# Mutating a minibinder against a bacterial HPr domain-containing protein

The target was a bacterial HPr domain-containing protein.

Target sequence: MITKNITVDPASVADASTTAMLVQIASQFDSSIHVKYGERQFNAKSIMGMMTLGITPGAEIAVTADGSDEQGAIDRISDFLSAK

Starting minibinder: SFAERRAELRALVRKFYESMMAVLKKLKDGKASPGMKKKYKEFVRNQIKDFEDDLEELKEKSKDDKEDKKAVEEAKELFEERKKVLEKEIEKAQ

In silico complex, binder last:
Amino acid sequence: MITKNITVDPASVADASTTAMLVQIASQFDSSIHVKYGERQFNAKSIMGMMTLGITPGAEIAVTADGSDEQGAIDRISDFLSAK
Amino acid sequence: SFAERRAELRALVRKFYESMMAVLKKLKDGKASPGMKKKYKEFVRNQIKDFEDDLEELKEKSKDDKEDKKAVEEAKELFEERKKVLEKEIEKAQ
């Protein structure tokens, strides 16, 4: 189980497709993936949940991945949200 | 309240619709290979199904609250209208 704190780069979330793309990325992995923003936490593979969460530019979030591909999941999501 | 719940659910449907349209717009830019177009179309179809399933779950959770049930039913009606548009846009993204 890996948890990484990520500051969301404004460039990463510049358009309406960003939440959908994040869900698409998370769905590629077998690991359980959750995103915490403030006091709220949601399954990163749920588009309704992630849209309810409402991640904004510059948000500080915690991403937790737990599973066989957890490191790959964390790296890929971190790269996406950090505009790398 | 009913008004707040109704507004919240309709906003989620609109946000979902706008997100899916933004994904489909990326296909129209002419940069995507045929394989990528197929992958993104399948992604959008899967998200439509997942969102529809989530709305059905909300409907079940709202069975004992008439105001909540009505708000969920109205959101599902809006979603069906937006779903039809999205499905047409998926076919146009050839």

All structures and binding changes described here came from a model's predictions, not from measurement.

## The target's Asp15 to Met21 stretch and nearby Ile47

The first mutant combined Val23Ile in the binder's helix 1 with Gln47Ala in helix 2, and was expected to enhance affinity. Ile23, like the valine, only grazed target Ser17, Ala20 and Met21, while Ala47 kept little of the glutamine's packing against target Ile47. Binder Lys26 gained a hydrogen bond to target Ser17, although two packing contacts elsewhere lapsed. Removing a long polar side chain may have let the surfaces settle together, but neither mutation was tested alone. This mutant became the template.

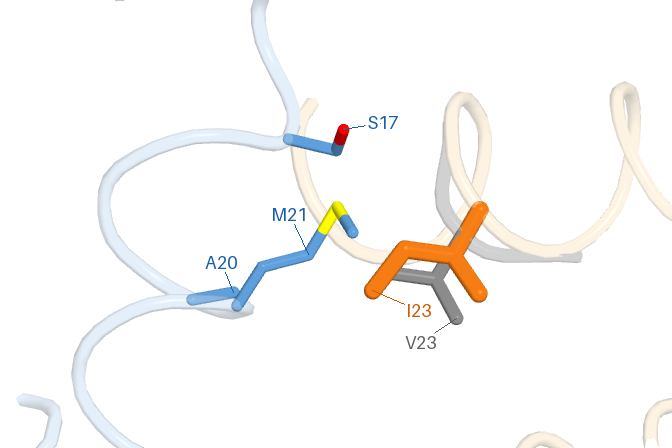
Val23Ile beside target Ser17, Ala20 and Met21, with the old side chain gray, the new one orange and target residues blue. Only one of the repeated predictions is pictured each time, with dashes for its possible hydrogen bonds; only those that persist from model to model count as bonds in the text.

Phe16Val with Ser19Thr, both in helix 1, was predicted to impair binding severely. The model could no longer place the binder reliably. Phe16 had rested against target Ile47 and Met51, and Ser19 had hydrogen-bonded to the backbone of target Ala16. Valine probably could not fill the ring's space, and threonine's extra methyl may have crowded a close approach.

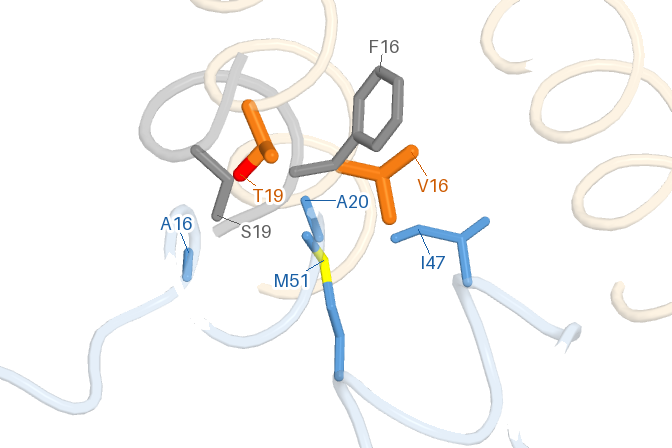
Ser19Thr and Phe16Val with target Ala16, Ala20, Ile47 and Met51.

The mutant carrying Lys26Arg and Leu55Met came out behind in the prediction. Lys26, in helix 1, had formed a salt bridge with target Asp15 as well as its bond to Ser17. Arginine kept the charge but made neither, merely brushing target Ser17 and Met21. Met55, in helix 2, lay against target Met48 as leucine had, so the lost polar contacts seemed the likelier cause.

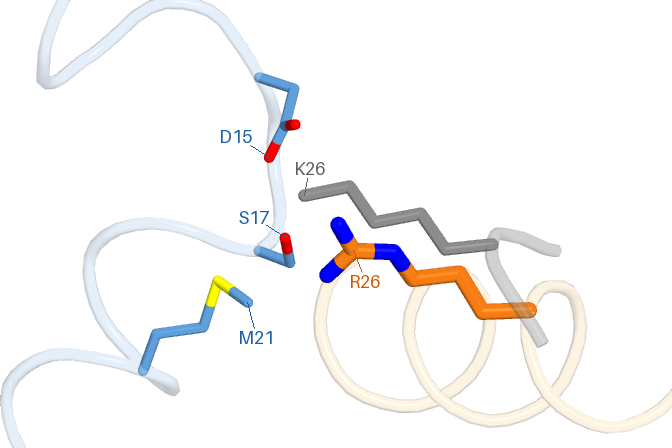
Lys26Arg with target Asp15, Ser17 and Met21.

Met20Val and Leu55Phe together were predicted to be tolerated, and the template was kept. Valine gave up a faint contact from helix 1 to target Ala20, and Phe55 still met target Met48. The binder shifted, losing the Lys26 salt bridge and the hydrogen bonds from Lys15 and Ser19 to the target backbone. Meanwhile its Phe43 reached target Ser17 and Met21 and formed a backbone hydrogen bond to Gln24, which may have compensated.

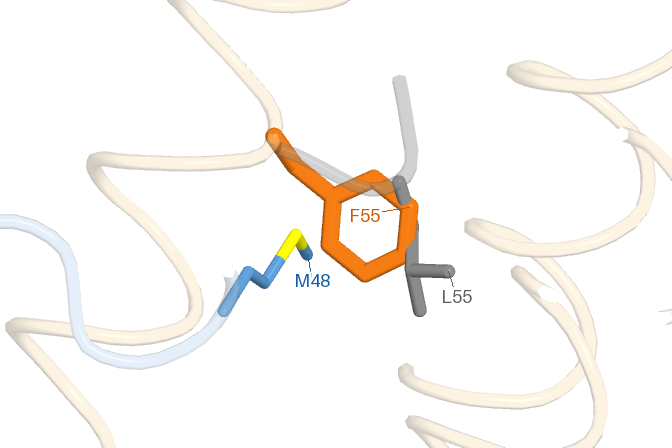
Leu55Phe next to target Met48.

Tyr40Met with Glu42Asn, both in helix 2, was predicted to be advantageous. Tyrosine had only skimmed target Met21, whereas methionine settled against both Met21 and Gln24, plausibly because a flexible chain followed that surface better than a rigid ring. Position 42 made no lasting target contact either way, though removing its charge could have contributed. Binder Ala22 regained contact with target Ala16, and Leu58 lost target Met48. The mutant became the new template.

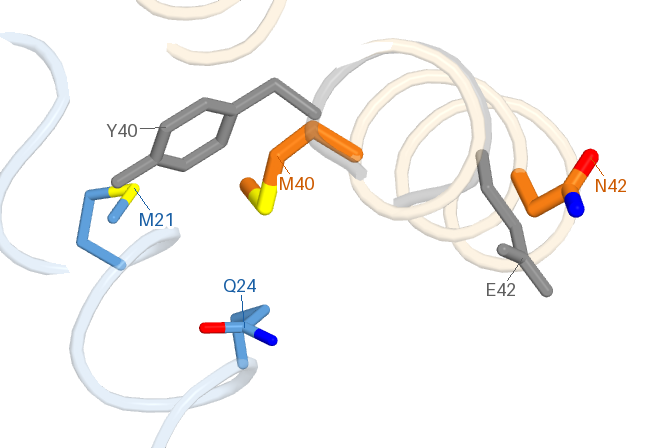
Tyr40Met and Glu42Asn with target Met21 and Gln24.

## Helix 1 and the target's methionines

Leu12Phe plus Ile23Asn was expected to reduce affinity sharply, and no dependable complex emerged. In the template, Leu12 sat against target Met48 and Met51, and Ile23 had come to rest on target Met21. A larger ring might have crowded the first site, while asparagine put a polar amide against a greasy side chain at the second. Either could have been responsible.

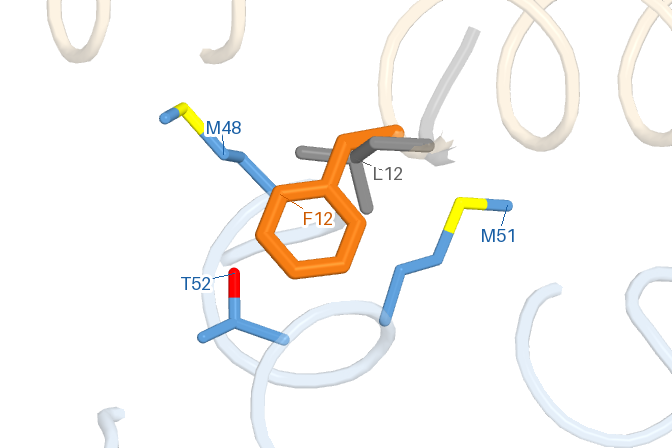
Leu12Phe with target Met48, Met51 and Thr52.

Pairing Lys15His in helix 1 with Phe51Leu in helix 2 was predicted to impair binding. Lysine had lain along target Met51 and hydrogen-bonded to its backbone; the shorter histidine touched target Ala16 and Met51 without that bond. Leu51 preserved the phenylalanine's contacts with target Ile47 and Met48. The binder moved, and new helix 2 contacts apparently did not offset losing the Ser19 hydrogen bond and Ala22's packing as well.

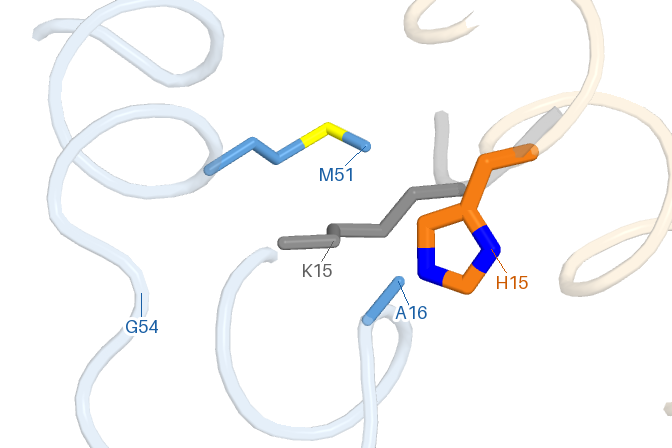
Lys15His with target Ala16, Met51 and Gly54.

Glu18Ala with Met20Gly, both in helix 1, came out far behind in the prediction. The binder's placement became uncertain, although Glu18 had only brushed target Ala16, and Met20 had lightly touched target Ala20, Ile47 and Met51. Those contacts hardly explained the result. Since valine had been accepted at position 20, glycine may have loosened the helix or left a cavity.

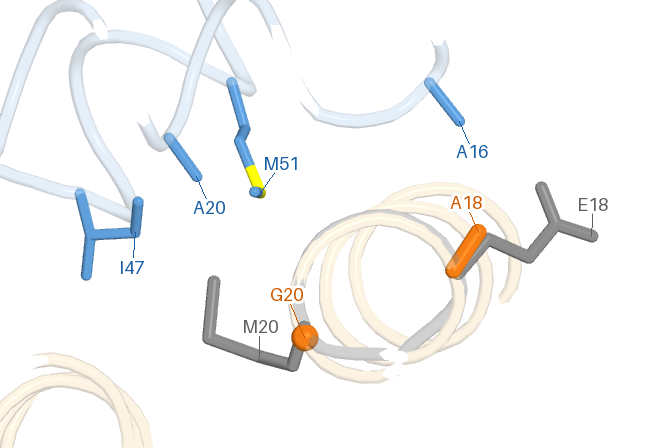
Met20Gly and Glu18Ala, laid onto the template's pose, with target Ala16, Ala20, Ile47 and Met51.

## Contacts around target Gln24 and Met51

Lys15Val and Phe43Gln were predicted to be severely damaging together. No credible binding arrangement remained. Valine could not supply the lysine's hydrogen bond to the backbone of target Met51. In helix 2, glutamine replaced a ring that had covered target Ala20, Val23 and Gln24, and was probably a poor match for that largely nonpolar patch.

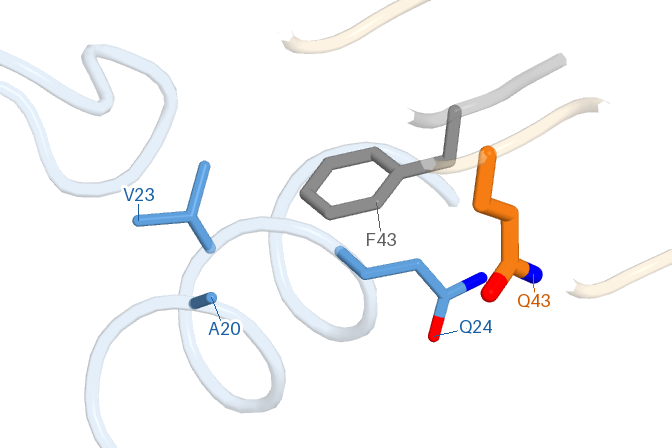
Phe43Gln with target Ala20, Val23 and Gln24.

Affinity was expected to fall with Lys26Leu and Phe43Leu. Leu26 had no charge or donor to offer target Asp15 and Ser17, and left the interface. Leu43 lost target Val23 but contacted Ser17, Ala20, Met21 and Gln24, with a backbone hydrogen bond to the last. In the shifted pose, binder Leu12 left target Met51 and Ser19 lost its hydrogen bond. Touching more residues at position 43 apparently did not repay these losses.

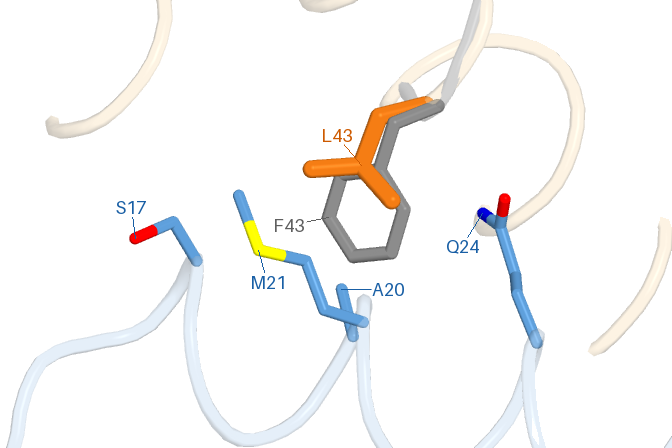
Phe43Leu with target Ser17, Ala20, Met21 and Gln24, the old binder laid onto the new pose.

Lys15Arg with Met36Tyr was predicted to improve binding. Arginine, another long, positively charged donor, kept both the packing on target Met51 and the bond to its backbone. In helix 2, Tyr36 just reached target Met21, where methionine had made no stable contact. Binder Leu12 added target Thr52 and Leu58 recovered target Met48, while Phe16 lost target Met51. These modest adjustments did not single out either mutation, and both went into the template.

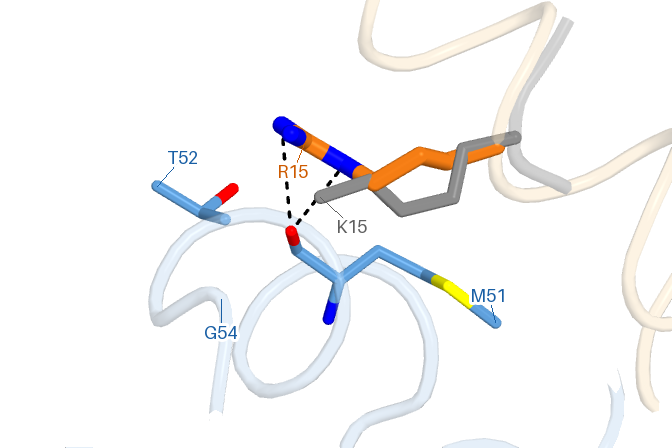
Lys15Arg with target Met51, Thr52 and Gly54.

## Side chains facing target Ala16, Ile47 and Met48

Ser19Ala with Asp54Ala left predicted affinity about the same, so the template stayed. Without a hydroxyl, Ala19 lost the bond to the backbone of target Ala16 and made only glancing contacts. Ala54, in helix 2, packed against target Met48 as aspartate had, though binder Leu58 slipped off it. The serine's hydrogen bond therefore looked dispensable.

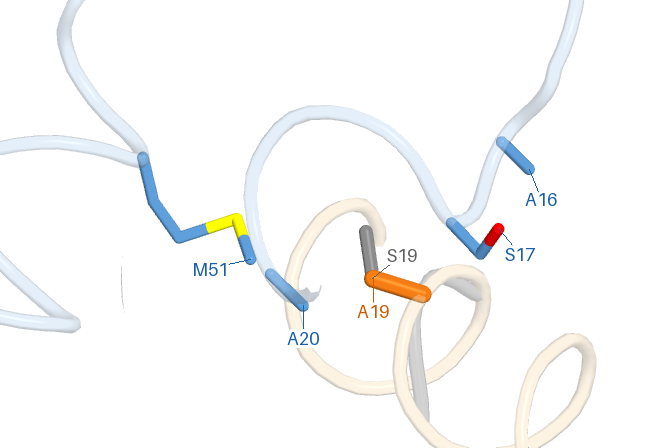
Ser19Ala with target Ala16, Ser17, Ala20 and Met51.

Asp54Ala, this time with Glu67Ala, was again predicted to be tolerated without displacing the template. Ala54 retained its contact with target Met48, and position 67, in helix 3, did not engage the target before or after. Neither negative charge appeared necessary.

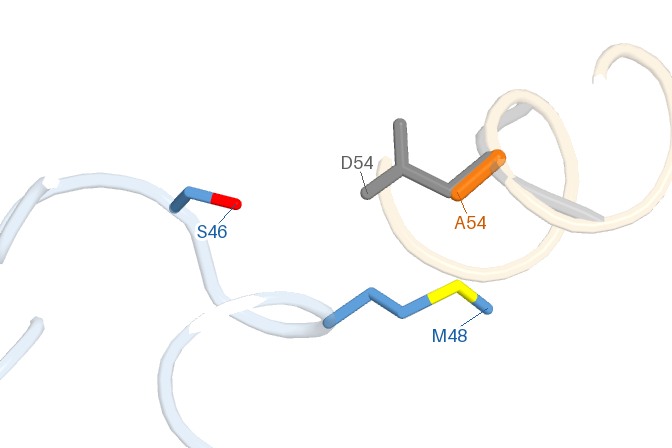
Asp54Ala with target Ser46 and Met48.

A large drop in affinity was expected for Met40Ile with Ala47Gly. The branched Ile40 kept target Gln24 but no longer reached Met21. Gly47 grazed target Ile47 as alanine had, yet binder Phe51 lost its hold on that residue. Both ends of the helix 2 contact surface thus thinned, and glycine may also have destabilized the helix.

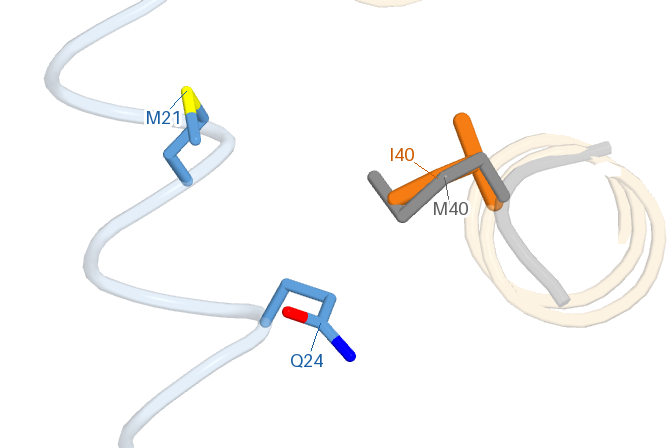
Met40Ile with target Met21 and Gln24.

Ser19Ala and Lys66Pro came out level with the template in the prediction and were not carried forward. Ala19 again lacked the hydrogen bond but stayed against target Met51. Position 66, in helix 3, had no persistent target contact as lysine or proline, which may explain why a helix-disrupting residue passed there.

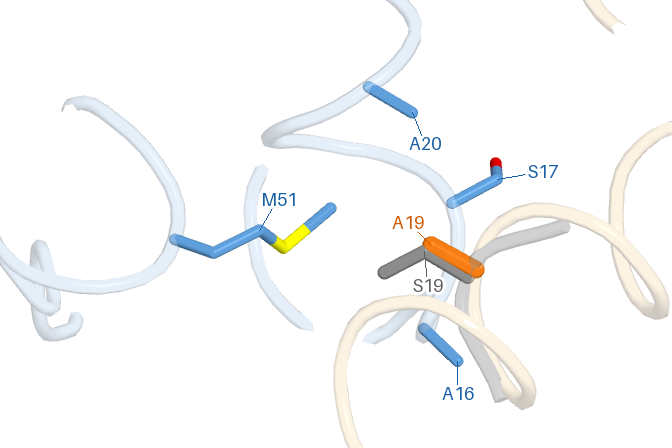
Ser19Ala with target Ala16, Ser17, Ala20 and Met51.

Phe43Leu with Ala47Val was predicted to be damaging. Leu43 traded target Val23 for Met21, and the bulkier Val47 pressed against target Ala20 and Ile47. The binder repositioned, gaining some helix 1 contacts but losing the Ser19 hydrogen bond and the packing of Leu12 on target Thr52 and Ala22 on target Ala16. Both Leu43 mutants shifted and fell behind, suggesting that the ring helped seat the binder, though valine could also have pushed it aside here.

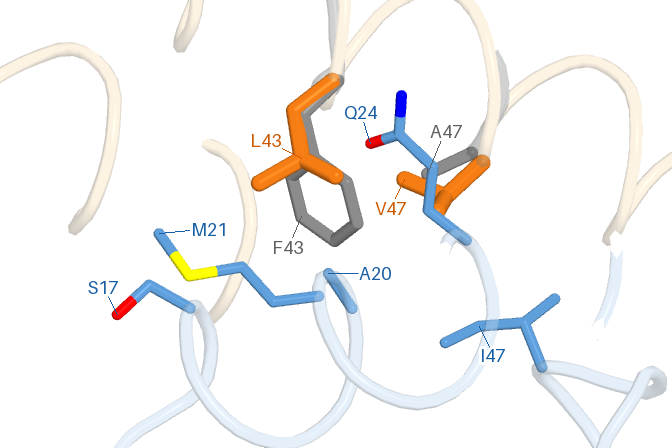
Phe43Leu and Ala47Val with target Ser17, Ala20, Met21, Gln24 and Ile47, the old binder laid onto the new pose.

## The complex as a whole

The best design carried Lys15Arg, Val23Ile, Met36Tyr, Tyr40Met, Glu42Asn and Gln47Ala. It came out far ahead of the starting minibinder in the prediction, with a confidently modelled interface.

Final sequence: SFAERRAELRALVRRFYESMMAILKKLKDGKASPGYKKKMKNFVRNAIKDFEDDLEELKEKSKDDKEDKKAVEEAKELFEERKKVLEKEIEKAQ

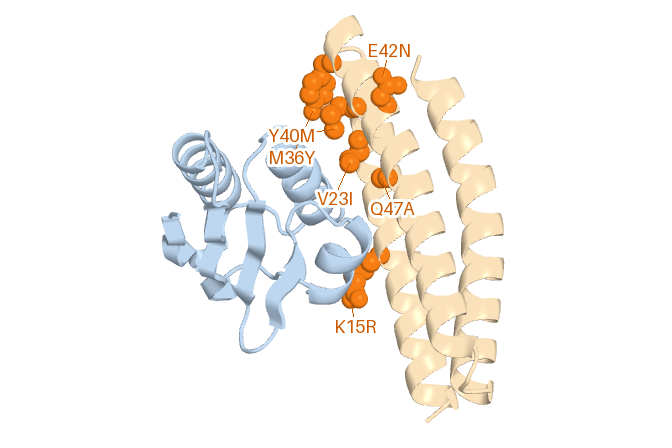
The whole final complex, with the target pale blue, the binder pale orange and side chains that differ from the start as orange spheres.

The predictions favored nonpolar coverage of two target patches by binder helices 1 and 2. Target Ile47, Met48, Met51 and Thr52 were covered by Leu12, Phe16, Phe51, Leu55 and Leu58. Target Ala20, Met21, Val23 and Gln24 suited isoleucine at binder position 23, flexible methionine at 40 and an aromatic ring at 43, with a small alanine nearby at 47.

At the edges, the predictions favored a long donor at binder position 15, arginine or lysine, for the backbone of target Met51, and lysine at 26 for target Asp15 and Ser17. Serine or alanine served at position 19, and positions 54, 55, 66 and 67 accepted substitutions.

Because mutations came in pairs, the cautions remain inferences. The predictions argued against glycine in the contact helices, polar replacements at 23 or 43, smaller side chains at 15, 16, 43 or 51, added bulk at 12 or 47, branching at 19 or 40, and replacing Lys26, even with another positive charge.